Researcher: The target is a GST N-terminal domain-containing protein: MLELYHFESCPYCQKVRNKLEELDVSYVSHPSLQGSRNRERAKKLTAEVQFPLLVDTDRNVVMIESDDICKYLEEHYGKRKS

The starting antibody Fv is: VH: EVQLVESGGGLVQPKGSLKLSCAASGFLFSLRIMNWVRQAPGKGLEWVARIRSKPNNYVTYYADSVKDRFTISRDDSQSMLYLQMNNLKTEDTAMYYCVRSRFDYWGQGTSVTVSS VL: DIQMTQSPASLSASVGETVTITCRASGNNVDDVAWFQQKQGKSPQLLVYNTKNLADGVPSRFSGSGSGTQYSLKINSLQPEDFGSYYCQHNSKMPLTFGGGTKLEIK

Co-folded model of the target and the binder:
Amino acid sequence: MLELYHFESCPYCQKVRNKLEELDVSYVSHPSLQGSRNRERAKKLTAEVQFPLLVDTDRNVVMIESDDICKYLEEHYGKRKS
Amino acid sequence: EVQLVESGGGLVQPKGSLKLSCAASGFLFSLRIMNWVRQAPGKGLEWVARIRSKPNNYVTYYADSVKDRFTISRDDSQSMLYLQMNNLKTEDTAMYYCVRSRFDYWGQGTSVTVSS
Amino acid sequence: DIQMTQSPASLSASVGETVTITCRASGNNVDDVAWFQQKQGKSPQLLVYNTKNLADGVPSRFSGSGSGTQYSLKINSLQPEDFGSYYCQHNSKMPLTFGGGTKLEIK
Repeated sequence: MLELYHFESCPYCQKVRNKLEELDVSYVSHPSLQGSRNRERAKKLTAEVQFPLLVDTDRNVVMIESDDICKYLEEHYGKRKS
Repeated sequence: EVQLVESGGGLVQPKGSLKLSCAASGFLFSLRIMNWVRQAPGKGLEWVARIRSKPNNYVTYYADSVKDRFTISRDDSQSMLYLQMNNLKTEDTAMYYCVRSRFDYWGQGTSVTVSS
Repeated sequence: DIQMTQSPASLSASVGETVTITCRASGNNVDDVAWFQQKQGKSPQLLVYNTKNLADGVPSRFSGSGSGTQYSLKINSLQPEDFGSYYCQHNSKMPLTFGGGTKLEIK
């Protein structure tokens, strides 16, 4: 299961959302505005708050960096047909 | 506080070798894409190399000008970035910067001079 | 490979003036352009990322714009600390390339 910690005004988060849409991949959205529960959960995952943050529970992966995340998504989810 | 501190620069003869280091602190180095960028004296900026994080198997990229001569590598346990430079040429003379991805933080640079 | 053609190569301006620096990409689908400032003897510093977003701590007199092959950095009401060199960069695909730079000097 893919999970994305992000917020709407984050430009790098938009790059990851665009990639997920391009690949037709479903994911759990965790809106992570300042003060939110999801922001506190993100801190526990990386000890440092950076967005976007991707979690892939099927592969036990936690990632930041939109460019890295998009590369990862293309490699592991880009062969899927809908 | 994010810090990137380069070292290992110096004077070297053509066809020589040199290994640059960058000590990173103040952020989760293991999760970040890292780069080397260089600037020849009085010239502009040139991207040299990039290395991805572990989930992307540390995949590397190089500018054509350095391909097969330079090797970027990292040690996530020590938060260190490296650039091994072999078969050096005079055109490799530059200030070399360690740069975090998205290019938001740059080190102070380490100077490399390749001269006979 | 995408090349960034930056103009002008040098520019003289007075404090209080507004200036625009441009970069033209040699290929289409360049949409992640960054702008950097480098003061003499210092490391470059990020000003603008993703074409139009200001980096943290960058004054609002700086703005980035562009699409397709044309990109610009605008500096309104120049301050003494704004003089130095400016570079554009694309981050759309490998290899990453910088523009040739613009030296902004006080008139």

Modeller: All structures and binding outcomes here are computed predictions, with no assay behind them.

Researcher: Number each chain sequentially, with H: and L: for the antibody's heavy and light chains and no prefix for the target. Give a verdict on H:Ser53Val: tighter, looser, or the same binding?

Modeller: Looser, by prediction. H:Ser53 in CDR-H2 makes backbone and side-chain hydrogen bonds to the target's Asp68, whereas valine only rests against it. The salt bridge from H:Arg102 to Glu65 also goes. The new packing seems not to repay those polar losses here.

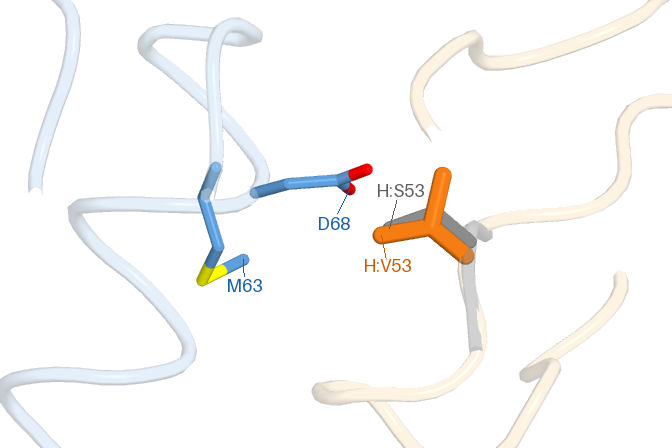
H:Ser53Val near Met63 and Asp68, with the old side chain gray, the new one orange and target residues blue. Only one of the repeated predictions is pictured each time, with dashes for its possible hydrogen bonds; only those that persist from model to model count as bonds in the text.

Researcher: So if I introduce L:Asp32Asn, does binding go down?

Modeller: Yes, it is predicted to drop. This CDR-L1 aspartate forms a salt bridge with Lys15 on a target helix. Asparagine, similar in size but neutral, holds no lasting contact, which suggests the charge matters.

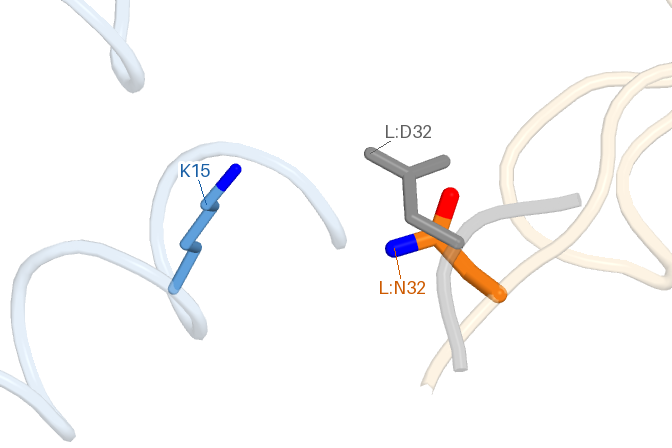
L:Asp32Asn beside the target's Lys15.

Researcher: Is the H:Arg32Asp variant a stronger binder?

Modeller: No, it is modelled as much weaker. H:Arg32 in CDR-H1 pairs with Glu65, hydrogen-bonds to Gln50 and lies against Ile64. The variant cannot be placed reliably, plausibly because aspartate turns attraction to Glu65 into repulsion.

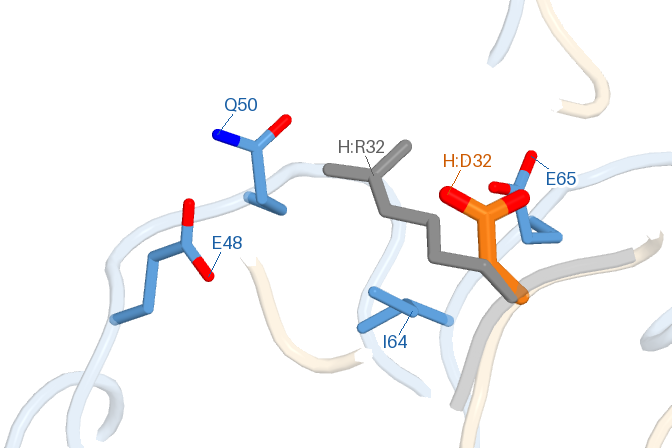
H:Arg32Asp laid onto the earlier pose, with target residues Glu48, Gln50, Ile64 and Glu65.

Researcher: Should H:Arg102Met/L:Asp32Gly/L:Tyr49Arg be considered a gain-of-binding variant?

Modeller: No, it loses heavily in predicted binding. The replacements remove the charges that pair H:Arg102 in CDR-H3 with Glu65 and L:Asp32 with Lys15, along with the framework ring covering Pro11 and Tyr12. No dependable pose emerges, and the blame cannot be divided.

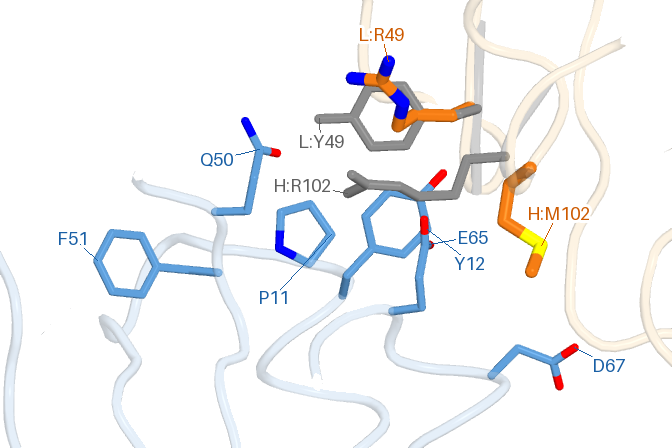
H:Arg102Met/L:Tyr49Arg laid onto the earlier pose, near the target's Pro11, Tyr12 and Glu65.

Researcher: What's the binding verdict on H:Ser53His?

Modeller: Unfavorable: far weaker predicted binding, with an uncertain binding mode. A bulky ring may not fit where the small serine hydrogen-bonds to Asp68. The starting design remains the baseline.

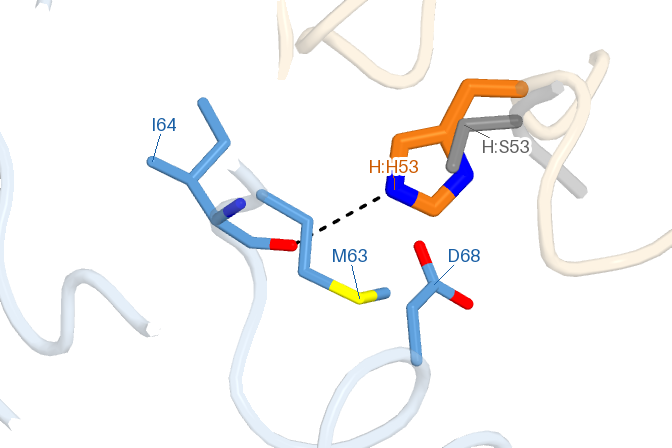
H:Ser53His with the target's Met63, Ile64 and Asp68.

Researcher: Give a verdict on L:Val30Lys: tighter, looser, or the same?

Modeller: Tighter in the prediction, so it becomes the baseline. Neither residue at this CDR-L1 position keeps hold of the target. Elsewhere, H:Asn56 gains a hydrogen bond to the Tyr72 backbone, H:Arg52 loses its salt bridge to Asp67, and L:Asp32 sits near the like-charged Asp67. These mixed shifts don't explain the gain, though extra positive charge might suit the acidic site.

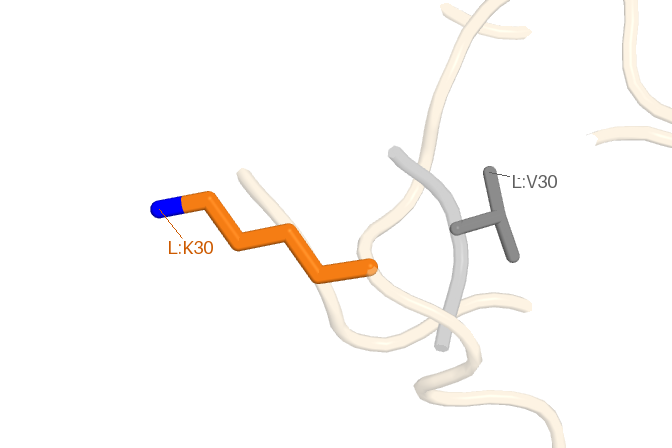
L:Val30Lys, with no target residue close enough to draw.

Researcher: If I introduce H:Leu28Ala, does binding go down?

Modeller: No, predicted binding goes up, and alanine is carried forward. Before and after, this CDR-H1 position makes just a backbone hydrogen bond to Glu48. The leucine side chain appears dispensable, but the contacts don't show why shortening it helps.

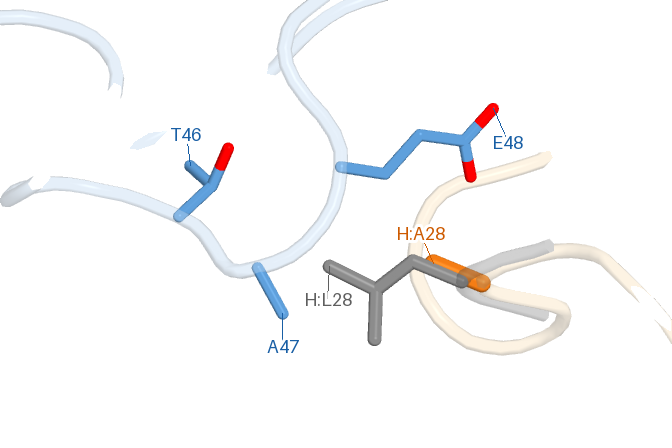
H:Leu28Ala beside the target's Thr46, Ala47 and Glu48.

Researcher: Is the H:Ile33Trp variant a stronger binder?

Modeller: No, it is expected to be far weaker. H:Ile33 in CDR-H1 sits against Asp67 and Asp68 and makes a backbone hydrogen bond to Glu65. Tryptophan yields no trustworthy arrangement, perhaps because its double ring is too large so close to that helix.

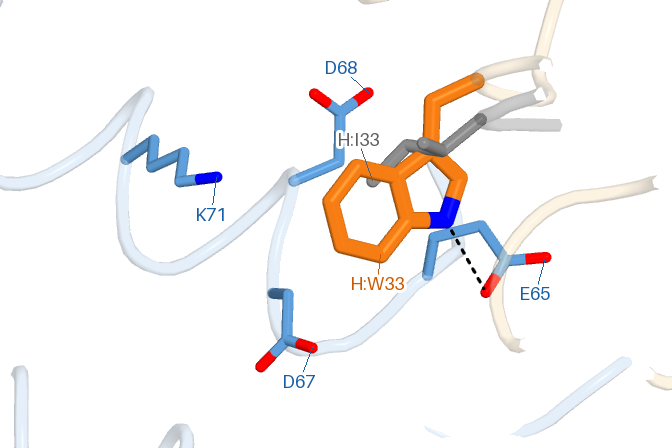
H:Ile33Trp with the target's Glu65, Asp67, Asp68 and Lys71.

Researcher: Does L:Thr51Ala count as a gain-of-binding variant?

Modeller: No, the computed effect is neutral, and the baseline stays. Neither threonine nor alanine at this CDR-L2 position steadily touches the target, so there is probably little to lose or gain.

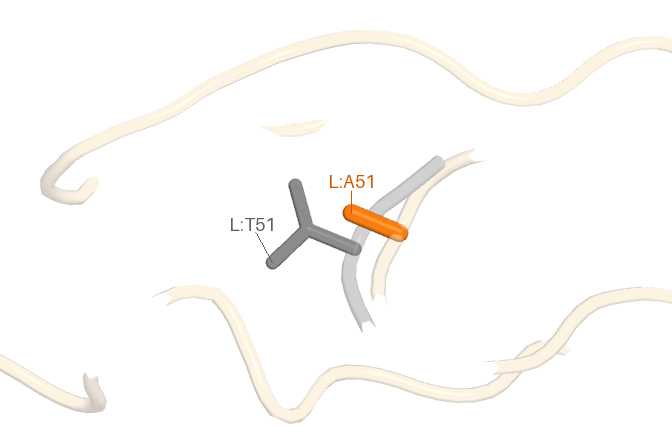
L:Thr51Ala, with no target residue within drawing range.

Researcher: What's the binding verdict on H:Arg52Tyr/H:Asn56Arg/L:Asn50His?

Modeller: Unfavorable: much weaker modelled binding. In CDR-H2, H:Arg52 trades its Asp68 salt bridge and its bond to the Asp67 backbone for tyrosine packing on Asp67. Arginine at H:56 still touches Lys71 but lacks asparagine's hydrogen bonds to Asp68 and Tyr72. In CDR-L2, L:50 swaps a hydrogen bond to Lys15 for contact with Pro11. The combined loss of polar pairing is the likely cause.

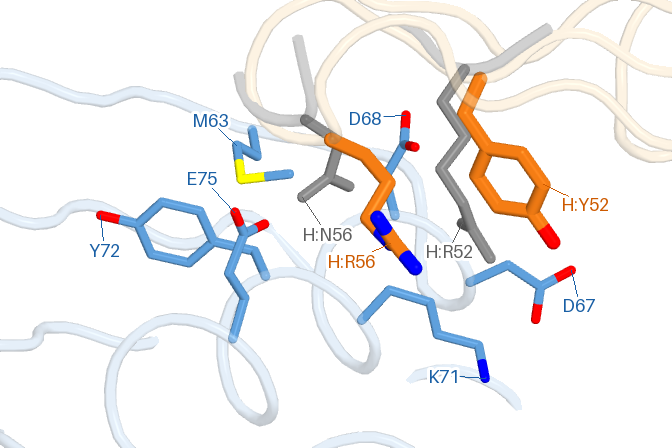
H:Arg52Tyr/H:Asn56Arg near the target's Asp67, Asp68, Lys71 and Tyr72.

Researcher: Your verdict on H:Ala28Ile/H:Ile33Ser/H:Ser101Gly: tighter, looser, or the same?

Modeller: Looser, as computed. Isoleucine at H:28 adds packing against Ala47 and Glu48. Serine at H:33 hydrogen-bonds to Asp68, but H:Ser53 loses its own bonds there, as though the two compete. Glycine at H:101 in CDR-H3 gives up a hydrogen bond to Glu65. Either loss could contribute.

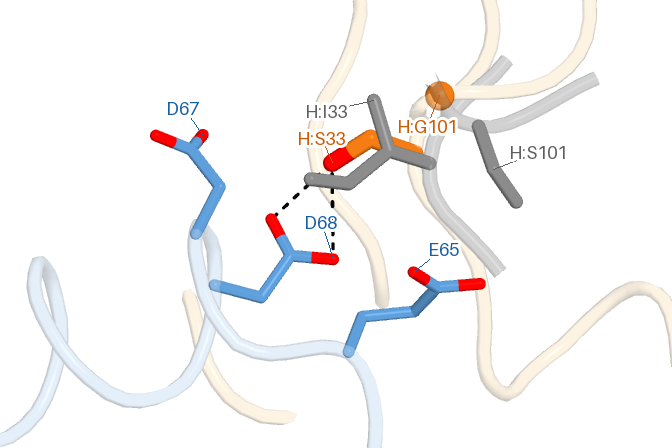
H:Ile33Ser/H:Ser101Gly with the target's Glu65, Asp67 and Asp68.

Researcher: So if I introduce H:Pro55His/L:Tyr49Leu/L:Asn53Ser, does binding go down?

Modeller: Yes, the prediction is a drop. Histidine keeps the CDR-H2 proline's contacts with Val61 and Met63 on a target strand, and leucine still meets Tyr12. The shorter serine in CDR-L2 only grazes Pro11, while L:Asn50 gains contact with Pro11 and Tyr12. With so much preserved, the contacts offer no clear explanation.

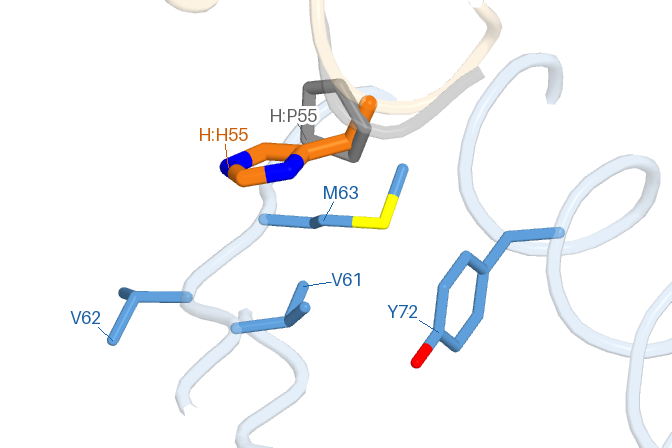
H:Pro55His beside the target's Val61, Val62, Met63 and Tyr72.

Researcher: Is H:Arg32Tyr/H:Ile33Trp/L:Asn91Tyr a stronger binder?

Modeller: No, it is predicted to be much weaker, and its position on the target is unresolved. Aromatic rings replace the arginine that now bridges Glu48 and Glu65, the isoleucine against Asp67 and Asp68, and a CDR-L3 asparagine bonded to Asp67. H:Ile33Trp is very damaging alone, so it could suffice to explain this.

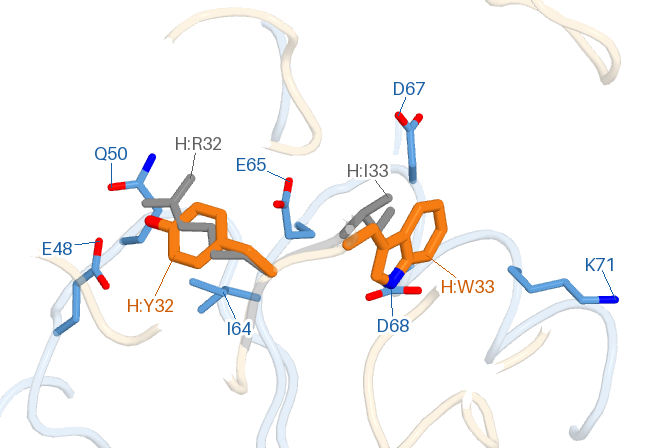
H:Arg32Tyr/H:Ile33Trp laid onto the earlier pose, near the target's Glu48, Glu65, Asp67 and Asp68.

Researcher: Should H:Ala28Ile/H:Ile33Ser/H:Ser53Val be considered a gain-of-binding variant?

Modeller: Yes, it gains predicted binding and becomes the baseline. H:Ile28 keeps the backbone bond to Glu48 and adds packing there and on Ala47. H:Ser33 hydrogen-bonds to Asp68 while H:Val53 leans against it, so these two positions exchange roles.

Valine at H:53 is unfavorable alone, and the other two replacements lose when combined with H:Ser101Gly. One reading is that Asp68 prefers one serine partner and one nonpolar neighbor. Keeping H:Ser101 bonded to Glu65 may also matter, so no single replacement earns the credit.

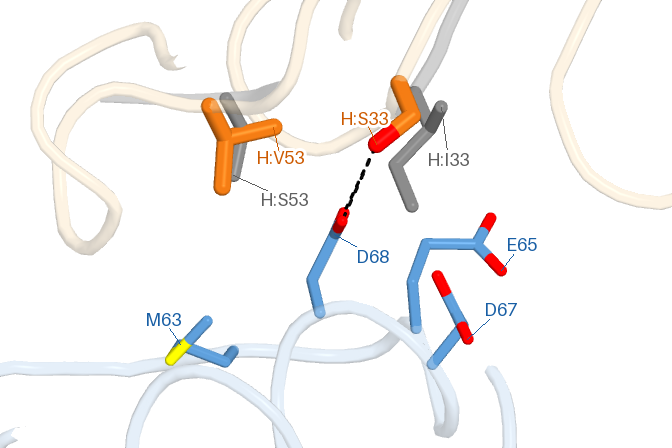
H:Ile33Ser/H:Ser53Val with the target's Met63, Glu65, Asp67 and Asp68.

Researcher: What's the binding verdict on H:Asn56His?

Modeller: Unfavorable: far weaker computed binding. Histidine keeps asparagine's contacts with Asp68, adds a bond to the Tyr72 backbone and touches Lys71, while H:Val53 comes off Asp68. The larger residue may disturb the loop, but the contacts don't account for so large a fall.

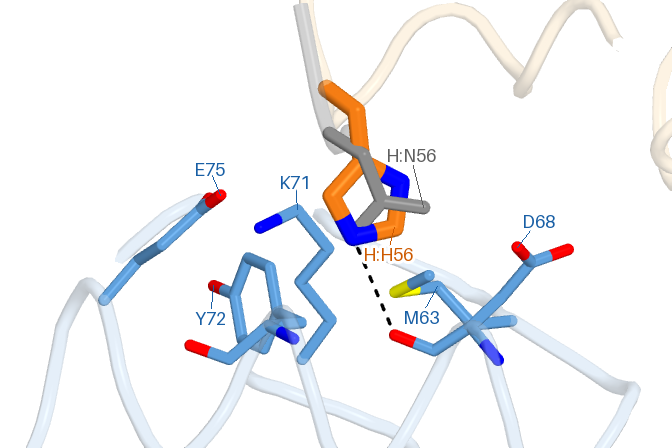
H:Asn56His near the target's Asp68, Lys71 and Tyr72.

Researcher: Give a verdict on H:Ser101Leu: tighter, looser, or the same?

Modeller: About the same by prediction, so serine stays. Leucine loses the hydrogen bond to Glu65 but still lies against it. Since glycine here makes no steady contact, filling the space may matter more than the hydroxyl.

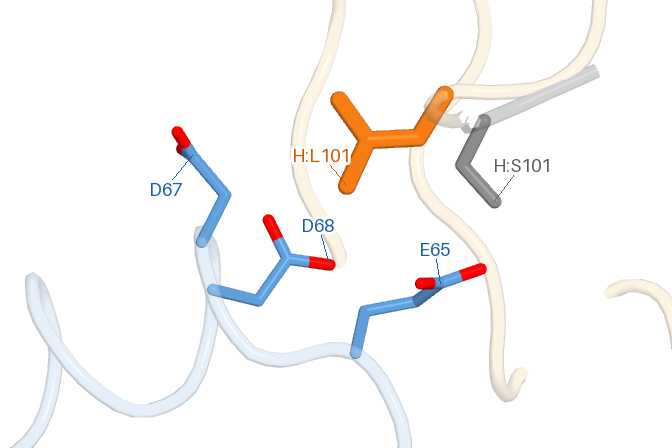
H:Ser101Leu beside the target's Glu65, Asp67 and Asp68.

Researcher: If I introduce H:Ser101His/H:Arg102Tyr/L:Asp32Glu, does binding go down?

Modeller: Yes, modelled binding drops. Histidine retains the hydrogen bond to Glu65, and glutamate retains the Lys15 salt bridge, though L:Asn50 loses its bond to that lysine. Tyrosine at H:102 bonds to Ser66 and the Asp67 backbone but forfeits arginine's Glu65 salt bridge and its bond to the Phe51 backbone. Neutral bonds may be a poor exchange for that charge, although the three effects aren't separated.

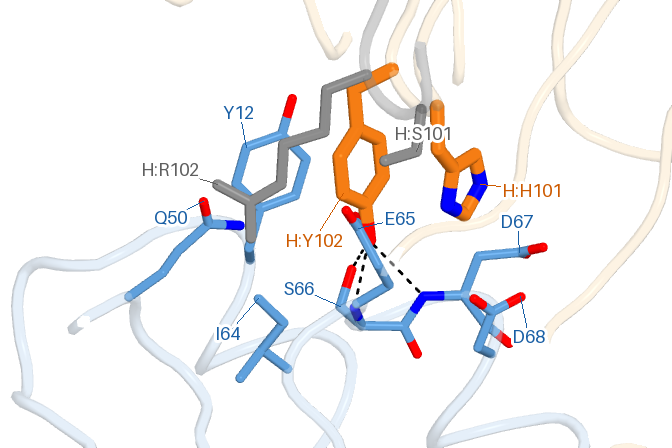
H:Ser101His/H:Arg102Tyr near the target's Tyr12, Glu65, Ser66 and Asp67.

Researcher: Is H:Ser33Trp/H:Val53Ser/L:Lys93Arg a stronger binder?

Modeller: No, it is expected to be far weaker, and no credible complex results. Both heavy-chain replacements alter partners of Asp68, whereas L:Lys93 in CDR-L3 has no stable contact to lose. Crowding is a likely cause, since every variant with tryptophan at H:33 fares this way.

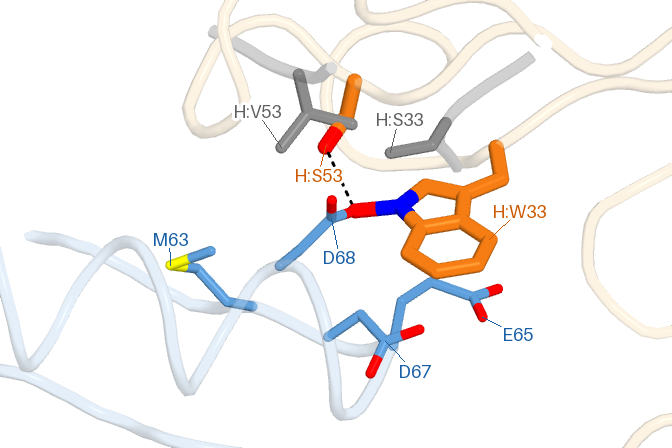
H:Ser33Trp/H:Val53Ser with the target's Met63, Glu65, Asp67 and Asp68.

Researcher: Which design is best overall?

Modeller: The one carrying H:Leu28Ile/H:Ile33Ser/H:Ser53Val/L:Val30Lys. It is predicted to bind far better than the start, with a confidently modelled interface. Its sequence is: VH: EVQLVESGGGLVQPKGSLKLSCAASGFIFSLRSMNWVRQAPGKGLEWVARIRVKPNNYVTYYADSVKDRFTISRDDSQSMLYLQMNNLKTEDTAMYYCVRSRFDYWGQGTSVTVSS VL: DIQMTQSPASLSASVGETVTITCRASGNNKDDVAWFQQKQGKSPQLLVYNTKNLADGVPSRFSGSGSGTQYSLKINSLQPEDFGSYYCQHNSKMPLTFGGGTKLEIK

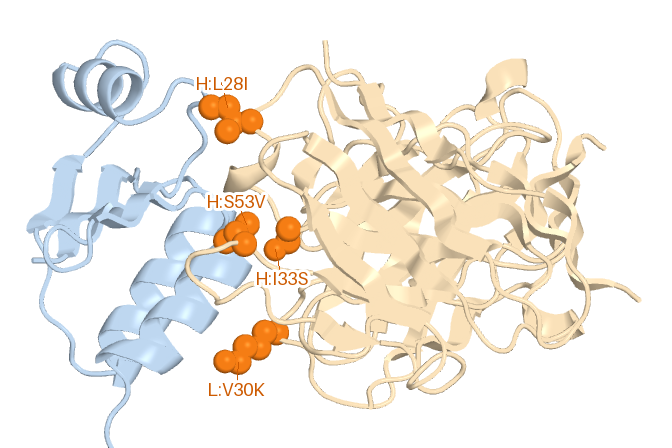
The whole final complex, with the target pale blue, the binder pale orange and side chains that differ from the start as orange spheres.

Researcher: What does this target want from a binder?

Modeller: The predictions favor arginines facing its acidic residues: H:Arg32 at Glu48 and Glu65, H:Arg102 at Glu65, H:Arg50 at Asp67, and H:Arg52 at Asp67 and Asp68. Lys15 calls for the opposite charge, supplied by L:Asp32 and supported by a hydrogen bond from L:Asn50.

Around Asp68 they favor compact residues chosen together: serine at H:33, valine at H:53 and asparagine at H:56. Packing completes the site, with H:Ile28 on Ala47 and Glu48, H:Leu31 on Ile64, H:Pro55 on Val61, Met63 and Tyr72, and L:Tyr49 on Tyr12. Serine or leucine serves at H:101, and lysine is preferred to valine at L:30 despite making no steady contact.

They disfavor reversing or removing the paired charges, and placing rings beside the Asp68 helix, particularly tryptophan at H:33 or histidine at H:53 or H:56.